Client: The target is a bacterial cupin domain-containing protein: MSFTTLASLPAKEIFGGAVRGHYAHLERLTIGEVALQPNTTIPLHQHPHEQVTYVVEGRFQFTIGTETTVLGPGMAALIPGGVMHGGTTLTACRVIDLFSPVREDYR

My starting antibody Fv, with heavy (H:) and light (L:) chains each numbered sequentially, is: VH: QVQLVQSGAEVKKPGASVKVSCKVSGYSITDRPMHWVRQAPGKGLEWMGGFDPDFGEAIYAQKFQGRVTMTEDTSTDTAYMELSSLRSEDTAVYYCATVEKLFGFPVLMDPWGRGTLVTVSS VL: QSALTQPPSASGSPGQSVTISCTGTSSDVGLLNLVSWYQQHPGKAPKLMIYEVTKRPSGVPDRFSGSKSGNTASLTVSGLQAEDEADYYCSSYEGNVQTLVFGTGTKVTVL

A model of the two together, with the target as the first chain:
Amino acid sequence: MSFTTLASLPAKEIFGGAVRGHYAHLERLTIGEVALQPNTTIPLHQHPHEQVTYVVEGRFQFTIGTETTVLGPGMAALIPGGVMHGGTTLTACRVIDLFSPVREDYR
Amino acid sequence: QVQLVQSGAEVKKPGASVKVSCKVSGYSITDRPMHWVRQAPGKGLEWMGGFDPDFGEAIYAQKFQGRVTMTEDTSTDTAYMELSSLRSEDTAVYYCATVEKLFGFPVLMDPWGRGTLVTVSS
Amino acid sequence: QSALTQPPSASGSPGQSVTISCTGTSSDVGLLNLVSWYQQHPGKAPKLMIYEVTKRPSGVPDRFSGSKSGNTASLTVSGLQAEDEADYYCSSYEGNVQTLVFGTGTKVTVL
Repeated sequence: MSFTTLASLPAKEIFGGAVRGHYAHLERLTIGEVALQPNTTIPLHQHPHEQVTYVVEGRFQFTIGTETTVLGPGMAALIPGGVMHGGTTLTACRVIDLFSPVREDYR
Repeated sequence: QVQLVQSGAEVKKPGASVKVSCKVSGYSITDRPMHWVRQAPGKGLEWMGGFDPDFGEAIYAQKFQGRVTMTEDTSTDTAYMELSSLRSEDTAVYYCATVEKLFGFPVLMDPWGRGTLVTVSS
Repeated sequence: QSALTQPPSASGSPGQSVTISCTGTSSDVGLLNLVSWYQQHPGKAPKLMIYEVTKRPSGVPDRFSGSKSGNTASLTVSGLQAEDEADYYCSSYEGNVQTLVFGTGTKVTVL
């Protein structure tokens, strides 16, 4: 499977559909395209995977460790493994999430 | 199907320790977090903590910090909860339960073990 | 840390409905859609009835339903049957999803 349209893959939802994502996987990487409703809180949490969250659209107030900033289009959160992170969307957002190693729990 | 088989009932004296086991079948113990919940006679459910195999470490409820240790033995697919410095108020049924995650967030706790009665009396 | 507040008891006749409240704070029930409900018969382990506020696991009948408004979640059991007589507990994760708190429990009696 060399080429795909993420939005055509099965959706995964949490928080009552406030967060809806479509994911594709390689051996070591996961990519997701995620839609978030406005005023949605993603709790502070951690996981062993490194993560990049790239904002395509919207304003996403994002916290990494003790630092908080508002991400807009073209901005990214760079999250080392094991570091607490989360945030609250100020508008509807569309983001690209990258994970390494692969998120087996998302397959 | 996933099954959790807990060790048998124990009677302990104040000041002793107890180590309750929870053997998993139907999946590898490293696939899901394991949480421990206790219930004193006639009382409600009380979360004690959980072990997350993704990090290889446990998070404990503040009330039990310093007295409880939660571990796993992957060679036997068995989780353990050890509670030290036992008091009479630690008399309870101790349950293990698995947690499923969605997007890395714990969304449900199911199944549960049948429970292990620990009685602390002098 | 503090238990979620539930009424100590509720009752109904066969075929009626009962609703059980579960009140927390803006940092647990009011913050996250991670509220669960458990049914416990005497001498048995708790059984998951509802998760993510409204979702039913496979095998749980649709007469069990959940909802949330503000800092209060609710479980409604409609079409009461004798087997529904049990203790019911809510739970919620706290803001960082590392710690979990249970409600105080509600004994449901079918009259």

Consultant: All structures and binding effects here are computed, not measured.

Client: Does F to L at position H:105 strengthen or weaken the complex?

Consultant: The prediction is that it weakens it. In CDR-H3, H:F105 nestles among target I14, F15, I42, P43 and H45. Leucine yields no reliable pose, perhaps because it cannot fill that largely hydrophobic patch as the ring does. The starting design remains the current lead.

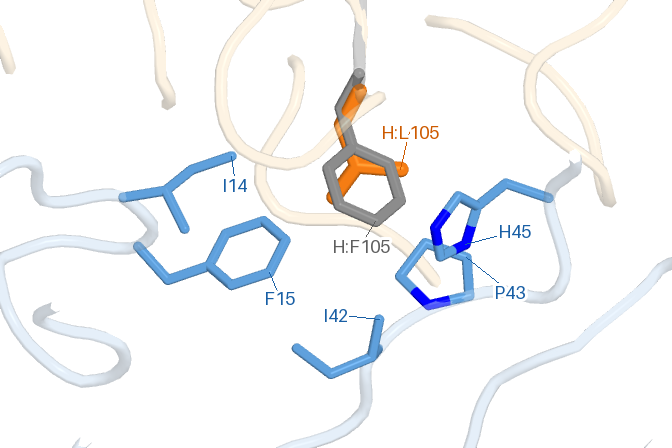
F to L at position H:105 beside target I14, F15, I42, P43 and H45, with the old side chain gray, the new orange and the target blue. Each close-up shows one of several predicted models, with close polar atoms joined by dashes; only those that persist from model to model count as bonds in the text.

Client: Do F to M at position H:103 and Q to R at position L:98 improve binding, or are they a liability?

Consultant: They improve predicted binding, and both enter the current lead. Flexible methionine keeps the ring's contacts with target K12, E13, I14, Y23 and Y106, including the backbone hydrogen bond to Y106. Neither residue at L:98 steadily touches the target, so the contacts don't explain the gain.

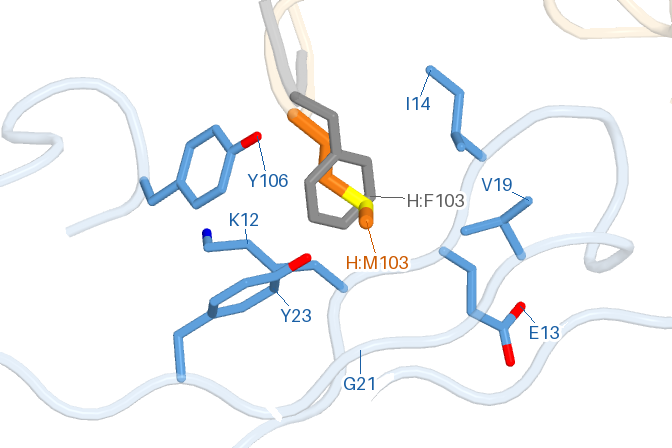
F to M at position H:103, with target K12, E13, I14, Y23 and Y106.

Client: What would you expect from F to Y at position H:55, G to D at position H:104 and E to V at position L:94?

Consultant: Probably much stronger binding. In CDR-H2, H:Y55 adds a hydrogen bond to the backbone of target Q46, and H:D54 gains a backbone hydrogen bond with that residue. Where glycine made only glancing contact, H:D104 meets target H45 and forms a salt bridge with R103, despite the like charge of nearby D105. L:94 stays out of contact, and H:M103 loses its hydrogen bond. The new polar links plausibly help, though no edit is isolated. All three join the current lead.

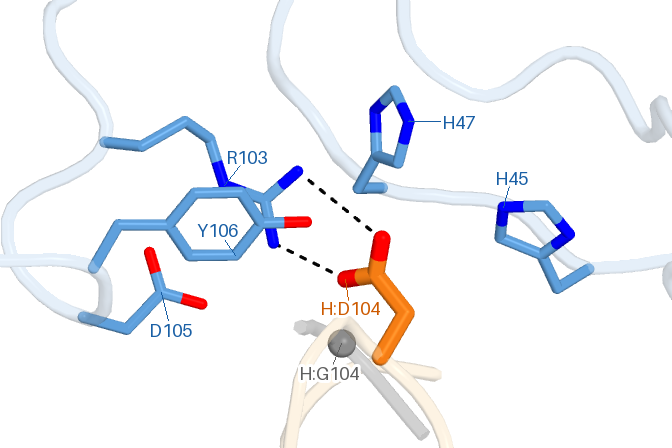
G to D at position H:104, with target H45, H47, R103, D105 and Y106.

Client: Do F to L at position H:105 and G to A at position L:95 strengthen or weaken the complex?

Consultant: They weaken the modelled complex greatly, so neither is kept. Leucine retains target F15 and P43 but loses I14, I42 and H45. Alanine, like glycine, only grazes P43. The binder shifts, trading the H:D54 and H:Y55 bonds to Q46 for other links to Q46 and H47. Leucine also hurt alone, making it a likely contributor.

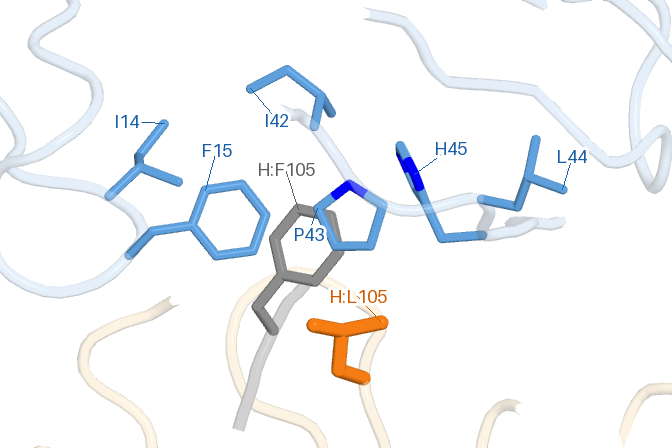
F to L at position H:105, with target I14, F15, I42, P43 and H45.

Client: Are Y to F at position H:55 and D to G at position H:104 an improvement or a liability?

Consultant: A predicted liability. These reversions remove the salt bridge to target R103 and both hydrogen bonds to Q46. Since L:V94 remains, this mutant supports the value of the heavy-chain pair, without separating them. The current lead keeps both.

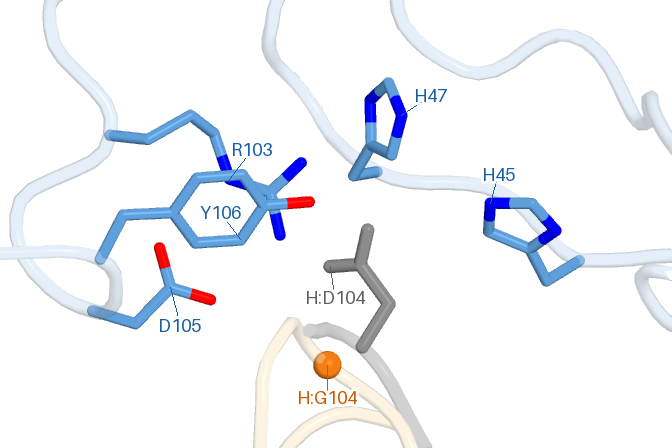
D to G at position H:104, near target H45, R103, D105 and Y106.

Client: What should L to I at position H:102 and N to L at position L:96 do to binding?

Consultant: Probably weaken it sharply. H:102 loses its hold on target I14, and L:96 its light touch on P43 and L44. The pose moves, and H:D54 and H:Y55 lose their bonds to Q46. Isoleucine's branching near the backbone may suit CDR-H3 poorly, but either edit could be responsible. Both are dropped.

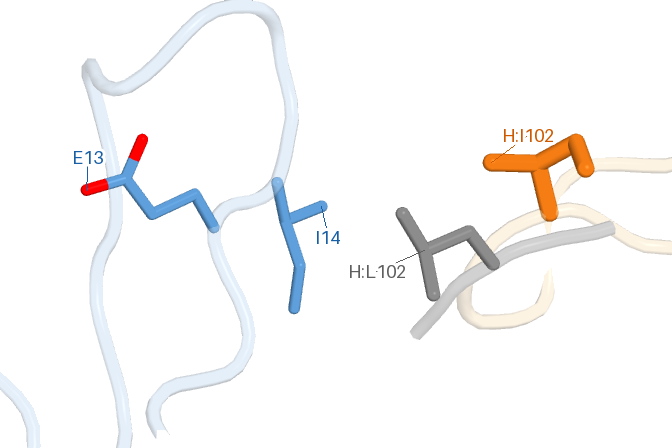
L to I at position H:102, with target E13 and I14.

Client: Does N to P at position L:96 strengthen or weaken the complex?

Consultant: It is predicted to weaken it severely, and is dropped. Asparagine only skims target P43 and L44, yet with proline that contact goes, the binder repositions and the same two Q46 bonds break. With both replacements faring badly, asparagine may help shape CDR-L3.

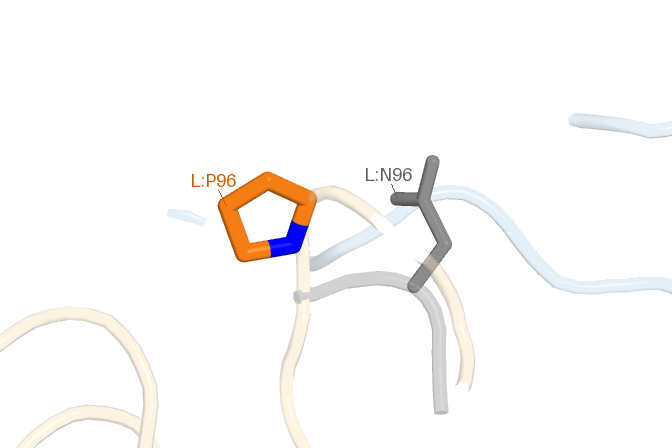
N to P at position L:96, with the old binder laid onto the new pose.

Client: Do L to I at position L:34 and G to R at position L:95 help or hurt?

Consultant: They hurt badly in the prediction, so the current lead stands. L:L34 rests against target F15, and L:G95 sits just by P43. The mutant has no dependable pose; arginine may crowd that spot, or isoleucine may fit F15 poorly.

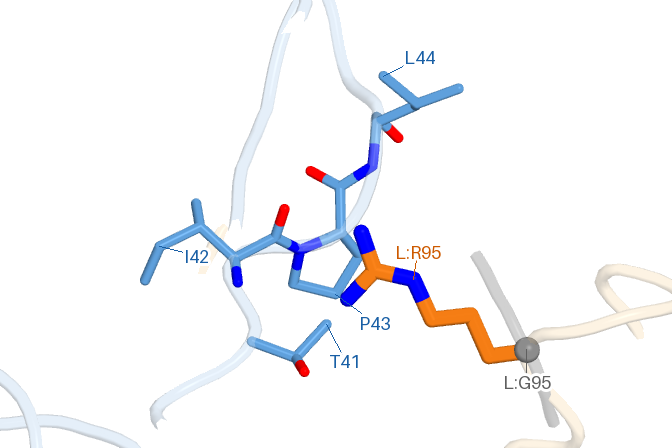
G to R at position L:95, laid onto the earlier pose, with target T41, I42, P43 and L44.

Client: What do you expect from V to I at position H:107 and G to E at position L:95?

Consultant: Probably far weaker binding, so neither stays. H:V107 contacts target I14, but the mutant's placement is uncertain. Every replacement of L:G95 accompanies a large loss, suggesting a need for glycine's smallness or flexibility, although each comes with another edit.

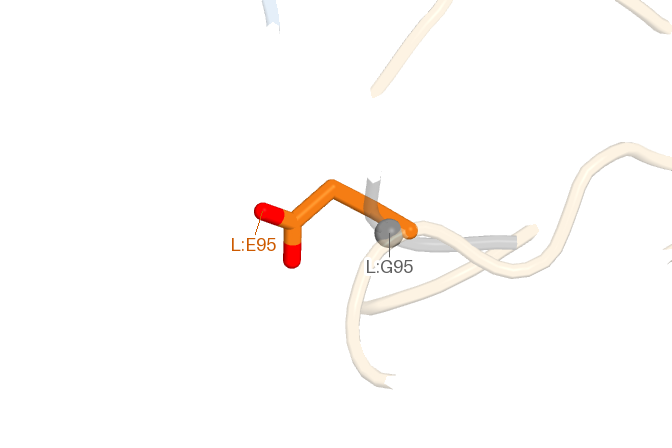
G to E at position L:95, laid onto the earlier pose.

Client: Do D to L at position H:54, D to R at position H:104 and L to F at position L:32 strengthen or weaken the complex?

Consultant: They greatly weaken the predicted complex and are discarded. No trustworthy pose emerges. Arginine would put a positive charge where aspartate pairs with target R103, a plausible penalty. The other edits could also disturb H:54's bond to Q46 and L:32's fit against F15 and P43.

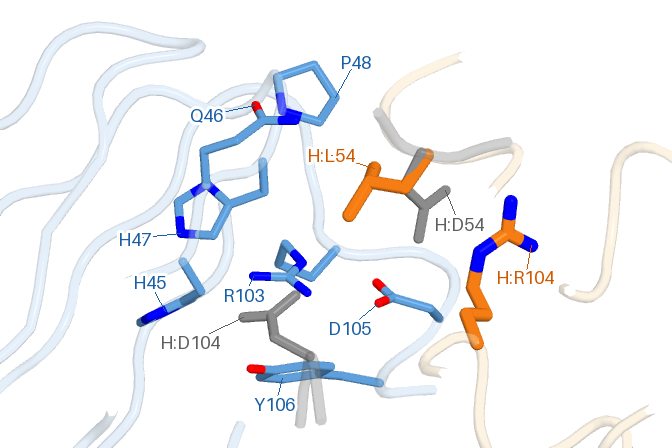
D to R at position H:104 and D to L at position H:54, laid onto the earlier pose, with target H45, Q46, R103 and D105.

Client: Are D to S at position H:104, F to Y at position H:105 and L to I at position L:32 an improvement or a liability?

Consultant: A major predicted liability, so the current lead holds. Serine cannot form the salt bridge, tyrosine brings a hydroxyl to a mostly nonpolar patch, and isoleucine reshapes the side chain facing target F15 and P43. With the pose unresolved, these remain possible causes.

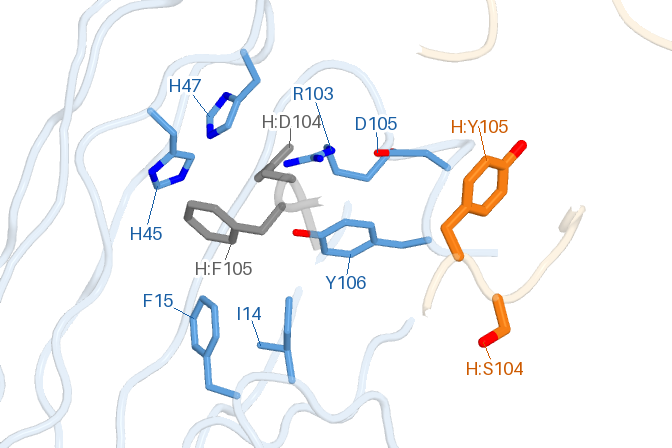
F to Y at position H:105 and D to S at position H:104, laid onto the earlier pose, with target I14, F15, H45 and R103.

Client: What might L to I at position H:102, M to E at position H:103 and L to I at position L:34 do?

Consultant: Probably weaken binding considerably, and none is retained. The mutant cannot be placed reliably. Glutamate may dislike methionine's berth against target I14 and Y23, even with K12 nearby. Both isoleucines also appear in earlier weakened mutants, so the cause stays open.

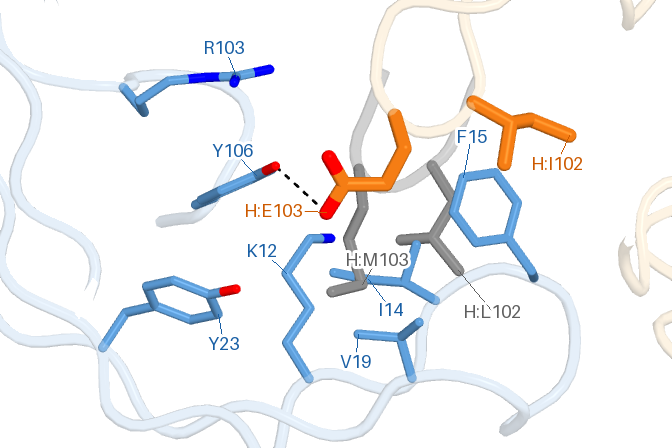
M to E at position H:103 and L to I at position H:102, with target K12, I14, Y23 and Y106.

Client: Does L to W at position H:102 strengthen or weaken the complex?

Consultant: It weakens it heavily in the prediction, and is dropped. Leucine lies against target I14, whereas tryptophan gives no convincing pose. Together with the isoleucine mutants, this suggests shape matters here beyond hydrophobicity.

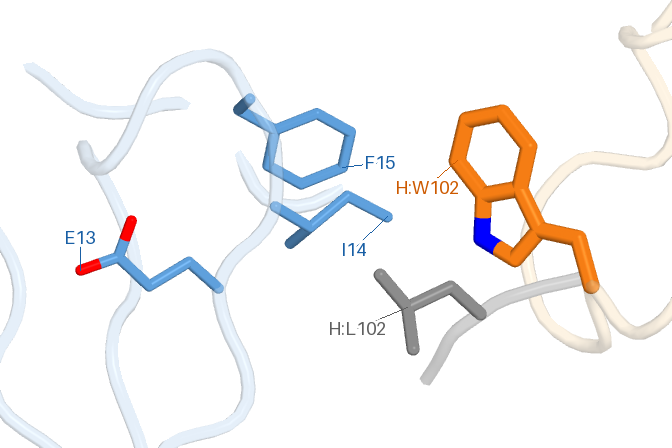
L to W at position H:102, laid onto the earlier pose, with target E13, I14 and F15.

Client: Does N to G at position L:33 improve binding, or is it a liability?

Consultant: It improves predicted binding and enters the current lead. Glycine gives up asparagine's hydrogen bond to the target F15 backbone and its contacts with F15 and G16. Elsewhere, H:L102 gains target K12 while H:M103 loses Y106. These contacts don't readily explain the gain; glycine may let CDR-L1 relax.

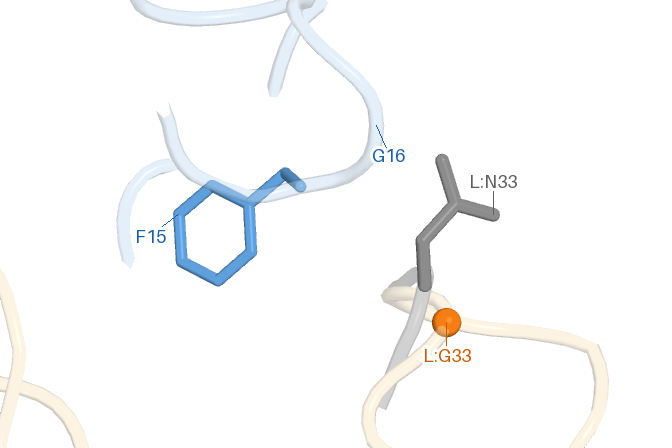
N to G at position L:33, with target F15 and G16.

Client: What would you expect from Y to T at position H:55?

Consultant: Probably much weaker binding, so tyrosine stays. It lies against target Q46 and M84 and hydrogen-bonds to the Q46 backbone. Threonine scarcely reaches Q46, the pose shifts, and H:D54 loses its bond too. Its hydroxyl apparently cannot substitute without the ring's reach.

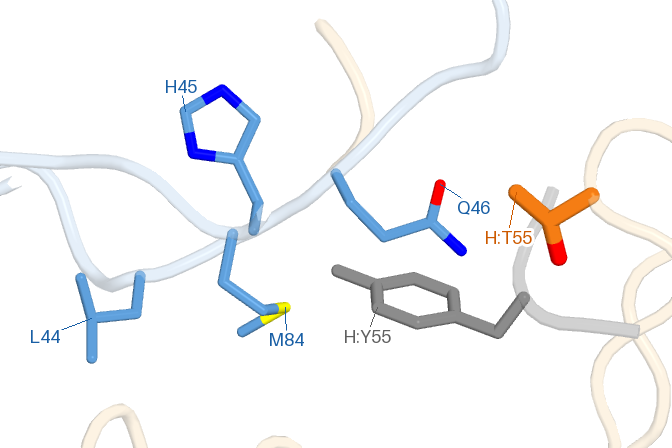
Y to T at position H:55, with target L44, H45, Q46 and M84.

Client: Which design comes out best?

Consultant: The one carrying H:Y55, H:M103, H:D104, L:G33, L:V94 and L:R98. It has a confidently modelled interface and far better predicted binding than the start: VH: QVQLVQSGAEVKKPGASVKVSCKVSGYSITDRPMHWVRQAPGKGLEWMGGFDPDYGEAIYAQKFQGRVTMTEDTSTDTAYMELSSLRSEDTAVYYCATVEKLMDFPVLMDPWGRGTLVTVSS VL: QSALTQPPSASGSPGQSVTISCTGTSSDVGLLGLVSWYQQHPGKAPKLMIYEVTKRPSGVPDRFSGSKSGNTASLTVSGLQAEDEADYYCSSYVGNVRTLVFGTGTKVTVL

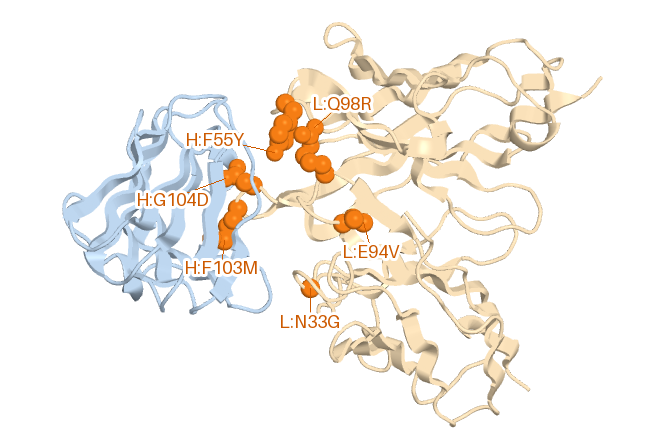
The final complex, with the target pale blue, the binder pale orange and changed side chains as orange spheres.

Client: What does this target want from a binder?

Consultant: The predictions favor closely fitted hydrophobic side chains around target I14, F15 and P43: phenylalanine at H:105, leucine at H:102 and methionine at H:103, supported by H:V107, L:L32, L:L34 and L:V97. Alongside these, they favor tyrosine at H:55 and the H:D54 backbone bonding with target Q46, and aspartate at H:104 facing R103. Glycine suits L:33.

They argue against shrinking H:105 or H:55, enlarging H:102 and putting proline at L:96. Less certainly, because those edits come in combinations, they discourage replacing L:G95, removing the negative charge at H:104 or swapping the interface leucines for isoleucine.